# Variants of a minibinder against the LexA repressor

A proline at the head of an arginine-rich loop marks this site on LexA, the repressor of the bacterial SOS response. Beside it lie strands bearing several nonpolar side chains.

Target sequence: MDKIIPIKPQAPADACSGAESFALMVLGDSMLPEFSEGEIIIIEPEGLATDGAYVLAFHHEEWIFRQLRRADDAWRLCPLNPAYPEIDIADLSAVRGVIIQKAKPGRRRALKTYVA

The starting design was a 91-residue minibinder that faced this surface with its own strands and loops.

Starting sequence: MKKYPLRDFLSNEIVGYAYEDDDYLVIEIEGKSPIKLPLSELRRELESDYFAEFEDEVDGIKYTSLVFKYRDRITLVILSSKGNIFVALLN

In silico complex, binder last:
Amino acid sequence: MDKIIPIKPQAPADACSGAESFALMVLGDSMLPEFSEGEIIIIEPEGLATDGAYVLAFHHEEWIFRQLRRADDAWRLCPLNPAYPEIDIADLSAVRGVIIQKAKPGRRRALKTYVA
Amino acid sequence: MKKYPLRDFLSNEIVGYAYEDDDYLVIEIEGKSPIKLPLSELRRELESDYFAEFEDEVDGIKYTSLVFKYRDRITLVILSSKGNIFVALLN
Repeated sequence: MDKIIPIKPQAPADACSGAESFALMVLGDSMLPEFSEGEIIIIEPEGLATDGAYVLAFHHEEWIFRQLRRADDAWRLCPLNPAYPEIDIADLSAVRGVIIQKAKPGRRRALKTYVA
Repeated sequence: MKKYPLRDFLSNEIVGYAYEDDDYLVIEIEGKSPIKLPLSELRRELESDYFAEFEDEVDGIKYTSLVFKYRDRITLVILSSKGNIFVALLN
């Protein structure tokens, strides 16, 4: 079971239409070996969701964290851990942000940047 | 002086503020003594590595402060030994 503790910014009704970046802590093992429990990931809600990007998605009333893959005329939400199922999606409406950075607390030079 | 809201990760409630004061980024958490991060070191680390990490102990609680730089945005994440996670967005 995938678990992500979401942090959502306040609704930006009065701000510009862009949502601000936010942070989550990785829970569970669905994105092993690349993302381990306890790592902090930074998500850009308006990030460009392309083939290979790591994305936060809202699917069947659950927040999940997957790699987005292009599949012919559709898309797939792919866990990096093969013990978890791939999910076919018709379009990107379920994608709510792109993972841009991560860090592991307590490790020197822990930052990894996914989107420049 | 600009103050940035510090919000609890789970509840999204404001639990304090972060702001620059002299040589420090001061982080005030309600009911606690402040955390002070040295600004010169923080700025240097963010410029060179786009990331900085500090550990502090205040009122018997250990805090790990993680600072992420992405382009012109800075995100502060604070992890406590009690399991709290606090977030502030620094413009």

All structures and outcomes here were computed, and no affinity was measured. Each mutation was made in the current lead, initially the starting design, and was carried forward only where stated.

## 1. E53L

E53L replaced a glutamate in binder strand 5 that hydrogen-bonded to the backbone of target G106. In this variant, predicted recognition of the target was poorer. No reliable bound arrangement emerged. A leucine side chain cannot form that hydrogen bond, and it probably suited the positively charged target loop less well than a carboxylate did.

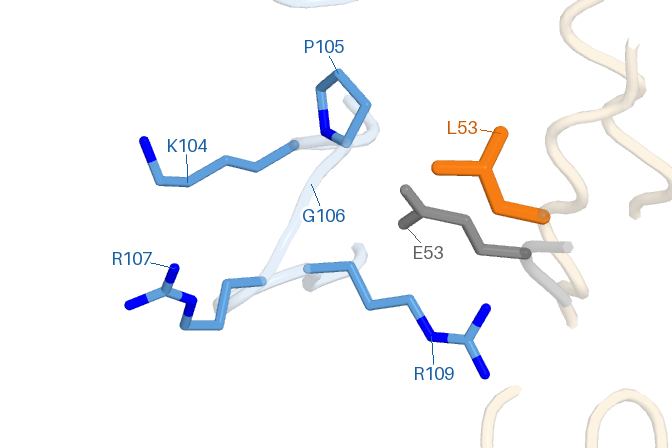
E53L near target P105, G106 and R109, with the old side chain gray, the new one orange and target residues blue. Dashes in these pictures mark polar contacts in a single prediction; the discussion ignores those that don't recur across predictions.

## 2. Y70S

Binder Y70, in strand 6, lay against target I100 and Q101 before its mutation to serine. Versus the current lead, Y70S was predicted to be the weaker binder. Its placement on the target was uncertain, but serine was presumably too short to cover the surface that the ring had occupied.

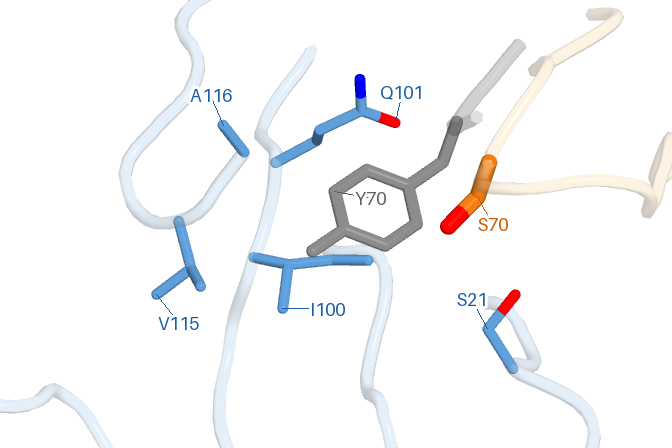
Y70S with target I100, Q101 and V115.

## 3. Y50G

Y50G removed a binder loop tyrosine that only grazed target Q101 and L111. Predicted binding improved, and the variant became the current lead. Glycine kept a marginal contact with L111, while binder R7 lost its contact with target Q10. These changes did not explain the gain, although glycine may have let the loop settle more comfortably.

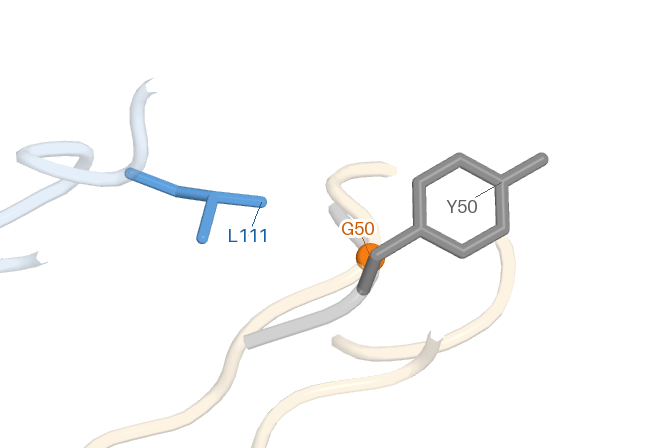
Y50G beside target L111.

## 4. N12I

N12I altered a binder loop asparagine that had hydrogen-bonded to the backbone of target K8 in the starting design but had no consistent partner in the current lead. Modelled recognition of the target was poorer. Isoleucine rested against K8, so the variant gained a contact yet fared worse, for reasons the interface did not reveal.

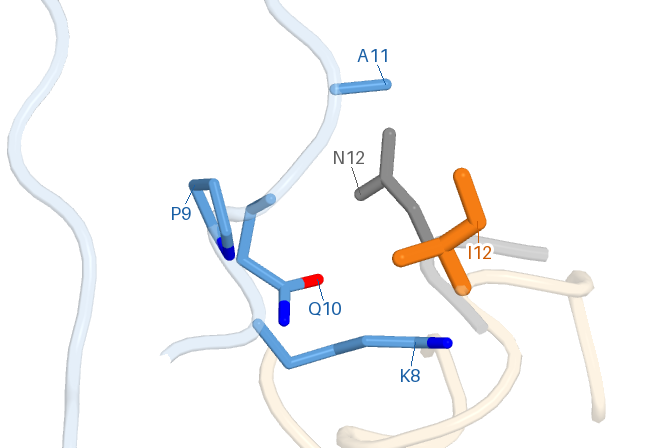
N12I near target K8, P9, Q10 and A11.

## 5. F68K

Binder F68, in strand 6, sat among target I40, I42, Q101, A103 and L111, and was changed to lysine. Against the current lead, F68K was expected to be a far weaker binder. The complex could not be modelled with confidence. The likely cost was trading a broad aromatic face for a charge on a mostly nonpolar patch.

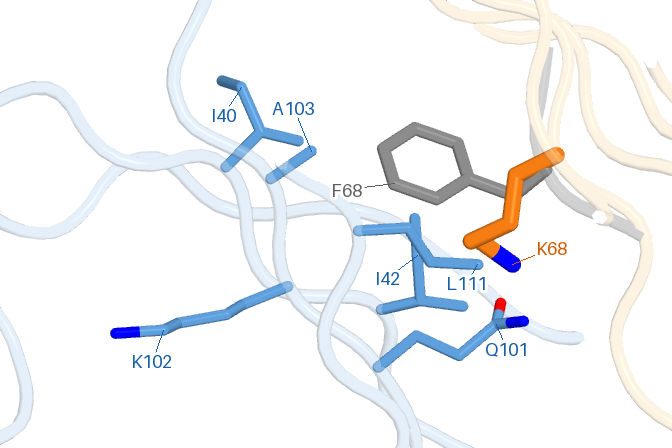
F68K laid onto the earlier design's pose, among target I40, I42, Q101, A103 and L111.

## 6. F51L

F51L exchanged a phenylalanine in binder strand 5 that contacted target A103 and L111. With this mutation, computed binding improved, and it joined Y50G in the current lead. Leucine touched the same target residues. The ring was evidently dispensable here, and a smaller hydrophobic side chain may have fitted the space more easily.

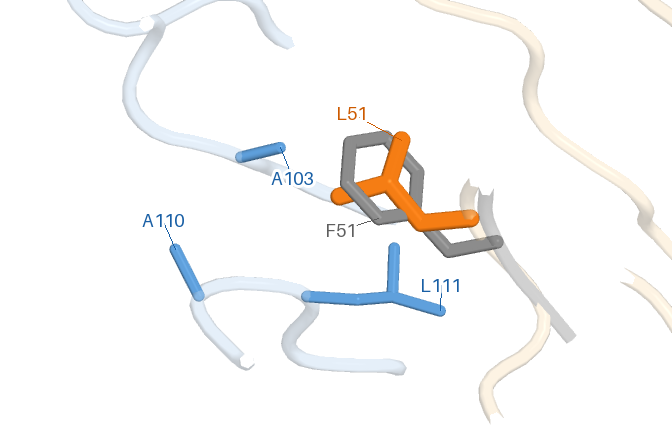
F51L with target A103, A110 and L111.

## 7. V87N

V87N put an amide in binder strand 8, where valine lightly touched target A23. In the V87N variant, predicted recognition was poorer. Asparagine only skimmed target F22. Elsewhere, binder F9 gained contact with F22, and binder V77 switched from target I40 to A23. Asparagine favors strands less than valine does and is harder to bury, either of which could have contributed.

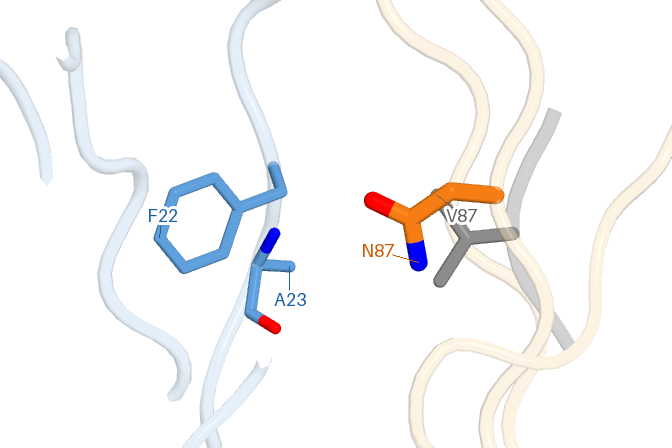
V87N beside target F22 and A23.

## 8. E45W

Binder E45, in helix 1, was just within reach of target R108 and was mutated to tryptophan. Compared with the current lead, E45W was predicted to be much the weaker binder. No dependable pose was found. Lost negative charge near the target's arginines or added bulk might have mattered, but the faint original contact hardly accounted for so large a drop.

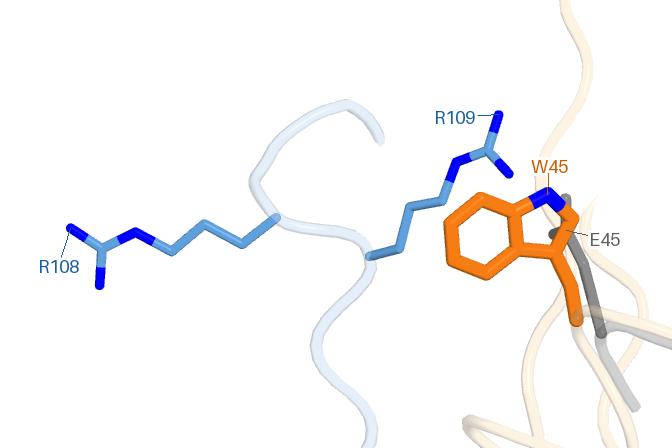
E45W near target R108 and R109.

## 9. F9S

F9S replaced a binder loop phenylalanine that leaned on target L24. Predicted binding improved greatly, and the mutation was carried forward with Y50G/F51L. Serine hydrogen-bonded to the backbone of target A23. Binder Y70 also gained contact with target T113, and binder V77 moved from target I40 to A23. The small polar side chain probably let the loop approach the target strand and engage its backbone directly.

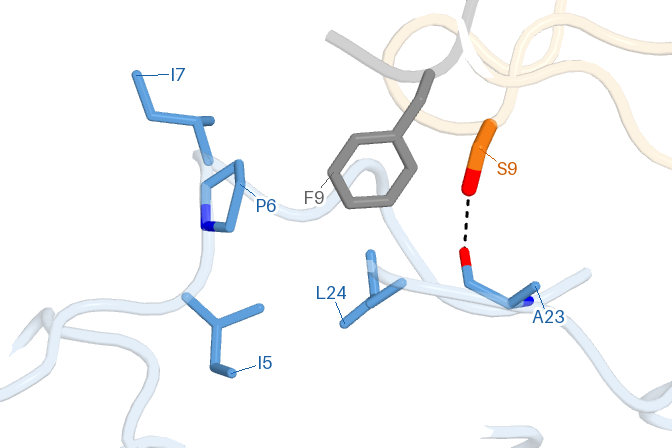
F9S with target I5, P6, I7, A23 and L24.

## 10. L79R

L79R introduced arginine into binder strand 7, where leucine nestled against target I40 and P105. Computed recognition of the target was far poorer. Arginine only brushed target M25, G38, I40 and P105, and binder L66 and F68 both lost I40. Binder L51 left target A103 for R109 and A110, while binder E45 formed a salt bridge with R109. The long, charged side chain appeared to disrupt a shared hydrophobic cluster, which the new ion pair did not make up for.

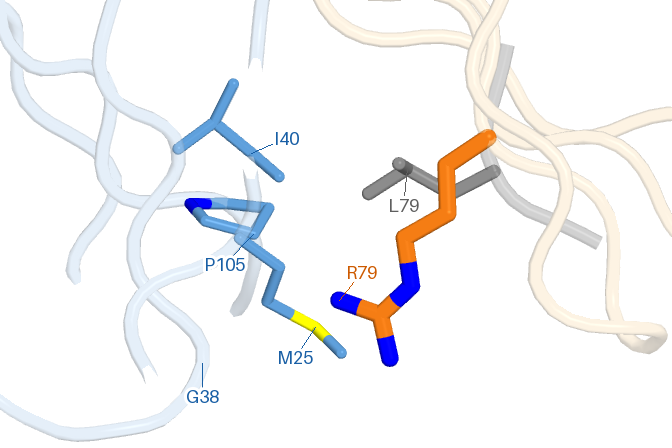
L79R among target M25, G38, I40 and P105.

## 11. L10I

Binder L10, a loop residue in contact with target P6, was changed to its isomer isoleucine. Versus the current lead, L10I was predicted to be about as good a binder, and it was not kept. Isoleucine had no persistent partner on the target, suggesting that the P6 contact contributed little.

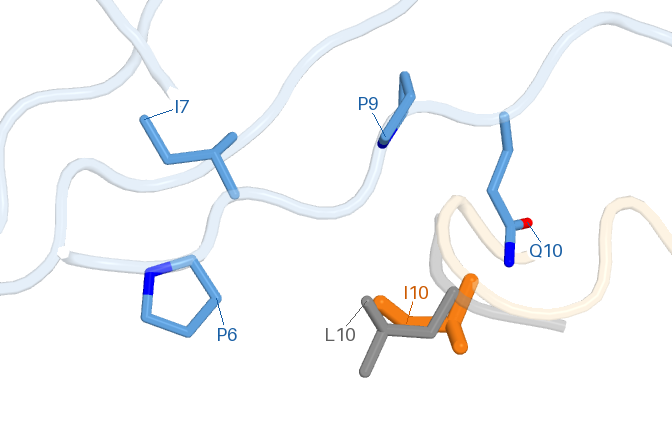
L10I near target P6, I7, P9 and Q10.

## 12. F68Q

F68Q substituted a neutral amide for the binder ring that contacted target I40, I42, Q101, A103 and L111. Modelled binding suffered severely. As with lysine, the binder could not be placed reliably. Since glutamine is uncharged, loss of the large hydrophobic surface was a likelier common cause than charge alone.

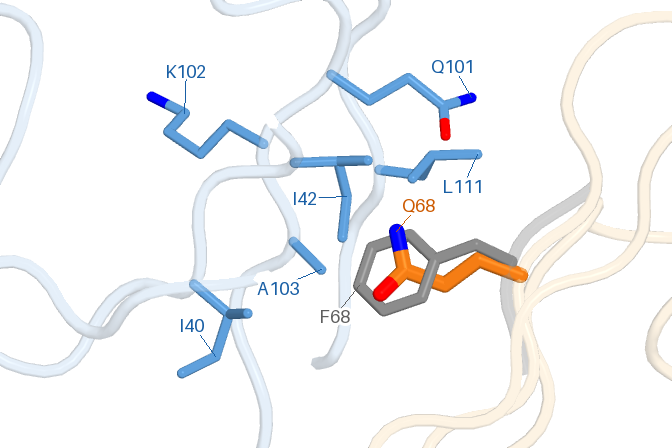
F68Q with target I40, I42, Q101, A103 and L111.

## 13. E53F

In the current lead, binder E53 lay against target P105 and hydrogen-bonded to the G106 backbone; E53F put an aromatic ring there. Predicted recognition was far poorer in this variant. Phenylalanine contacted target P105 and R109 without the hydrogen bond, and the binder shifted. Binder E45 gained a salt bridge to R109, but binder S9 lost its bond to target A23, and binder F68 lost target I40 and Q101. The glutamate may therefore have helped align the wider interface.

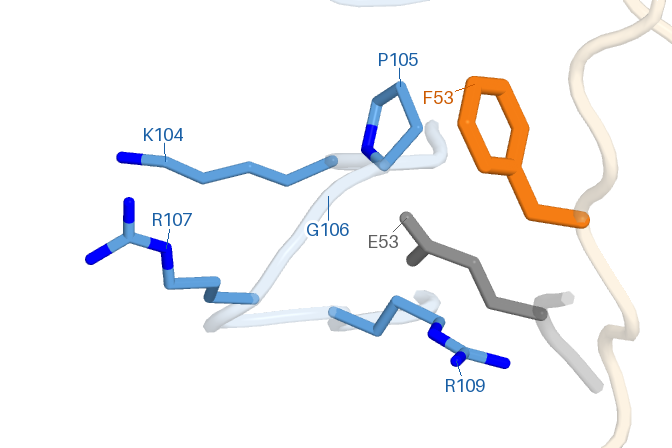
E53F beside target P105, G106 and R109.

## 14. N12W

N12W placed tryptophan at a binder loop position that lacked a stable target contact. The variant was expected to bind about as well as the current lead and was not adopted. Tryptophan lay on target E20 and F22. As with isoleucine, added contact brought no benefit, though why only tryptophan was tolerated remained unclear.

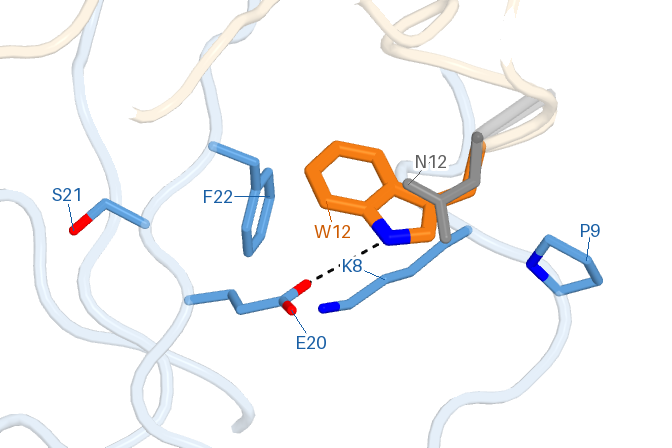
N12W near target K8, E20 and F22.

## 15. F68S

F68S put a small hydroxyl side chain in place of the binder ring seated among target I40, I42, Q101, A103 and L111. Predicted binding suffered heavily. Serine made only glancing contact with I42, Q101 and L111 and no longer reached I40 or A103. Together with lysine and glutamine, it suggested that this patch needed a large nonpolar partner.

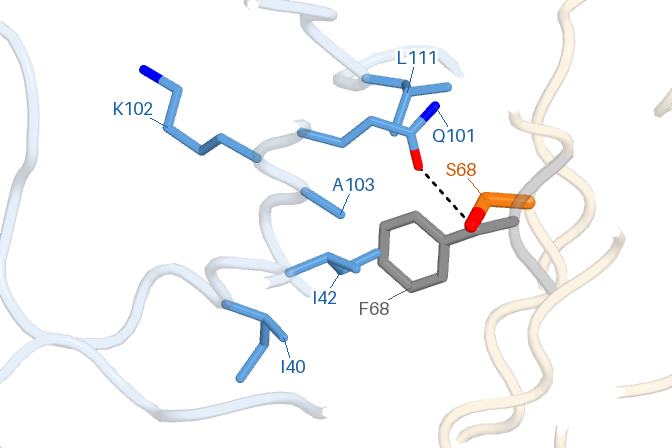
F68S among target I40, I42, Q101, A103 and L111.

## 16. E45D

E45D shortened the binder's helix 1 glutamate, which had no lasting target contact in the current lead. In the E45D variant, computed recognition was poorer. Aspartate found no regular partner either, so contacts offered no explanation. The charge was preserved, but aspartate's lower preference for helices may have played a part.

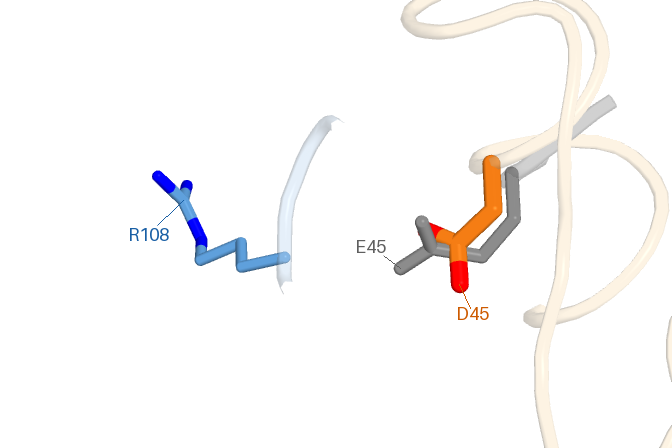
E45D with target R108.

## 17. E53Y

E53Y installed tyrosine where the binder's glutamate touched target P105 and hydrogen-bonded to the G106 backbone. Relative to the current lead, this was predicted to be a far weaker binder. Tyrosine contacted target P105, G106 and R109, but its hydroxyl did not reproduce the bond. As in L79R, binder E45 paired with R109, binder L51 left target A103 for R109 and A110, and binder L66 and F68 lost target I40. Ring packing seemed a poor substitute for the carboxylate.

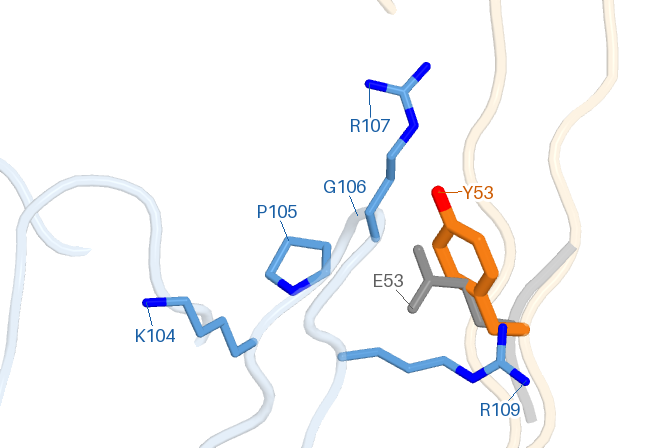
E53Y near target P105, G106 and R109.

## 18. L10W

L10W enlarged the binder loop leucine that rested on target P6. Predicted binding was essentially unaffected, and the current lead stayed as it was. Tryptophan also rested on P6 and gained no other partner. Along with L10I, this pointed to a position tolerant of different hydrophobic shapes.

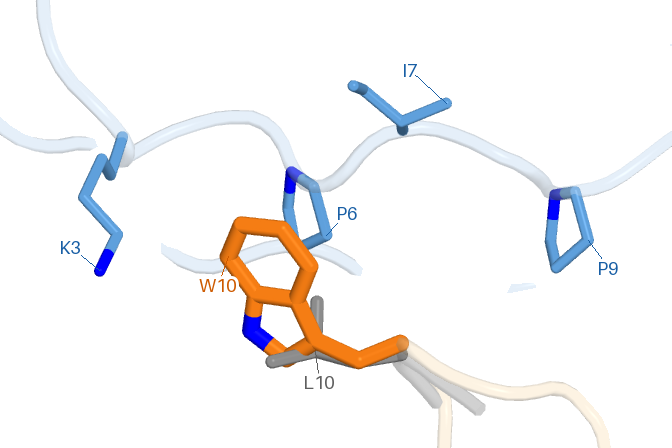
L10W with target K3, P6, I7 and P9.

## The final design

The best design overall was F9S/Y50G/F51L. It was predicted to bind far better than the starting design, and its interface was modelled with confidence.

Final sequence: MKKYPLRDSLSNEIVGYAYEDDDYLVIEIEGKSPIKLPLSELRRELESDGLAEFEDEVDGIKYTSLVFKYRDRITLVILSSKGNIFVALLN

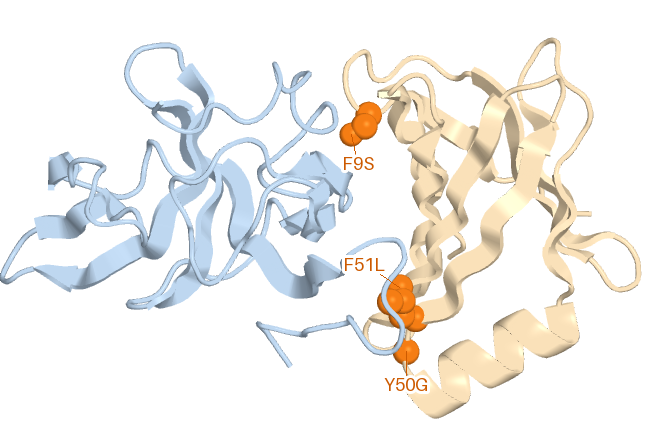
The whole final complex, with the target pale blue, the binder pale orange and the side chains changed by F9S/Y50G/F51L as orange spheres.

## What this target wants from a binder

The predictions favored a hydrophobic center, with binder F68 covering target I40, I42, Q101, A103 and L111, and binder L79 spanning target I40 and P105. Nearby, the binder did better with tyrosine than serine at position 70, with leucine than phenylalanine at 51, and with valine than asparagine at 87.

Around that center, they favored hydrogen bonds to the target backbone, from binder E53 to G106 and from the small binder S9 to A23. Glycine at binder position 50 and glutamate at 45 were also preferred, despite little direct contact. The final model included hydrogen bonds from the binder's K69 backbone to target Q101 and from binder R71 to the target's A116 backbone, plus a salt bridge from binder R73 to target E44, but no mutation tested these.

The changes to avoid, by these predictions, were polar or charged residues at binder position 68, arginine at 79, leucine or aromatic rings at 53, and tryptophan or aspartate at 45. Isoleucine and tryptophan offered no expected gain at binder loop positions 10 and 12, even where they added contact with the target.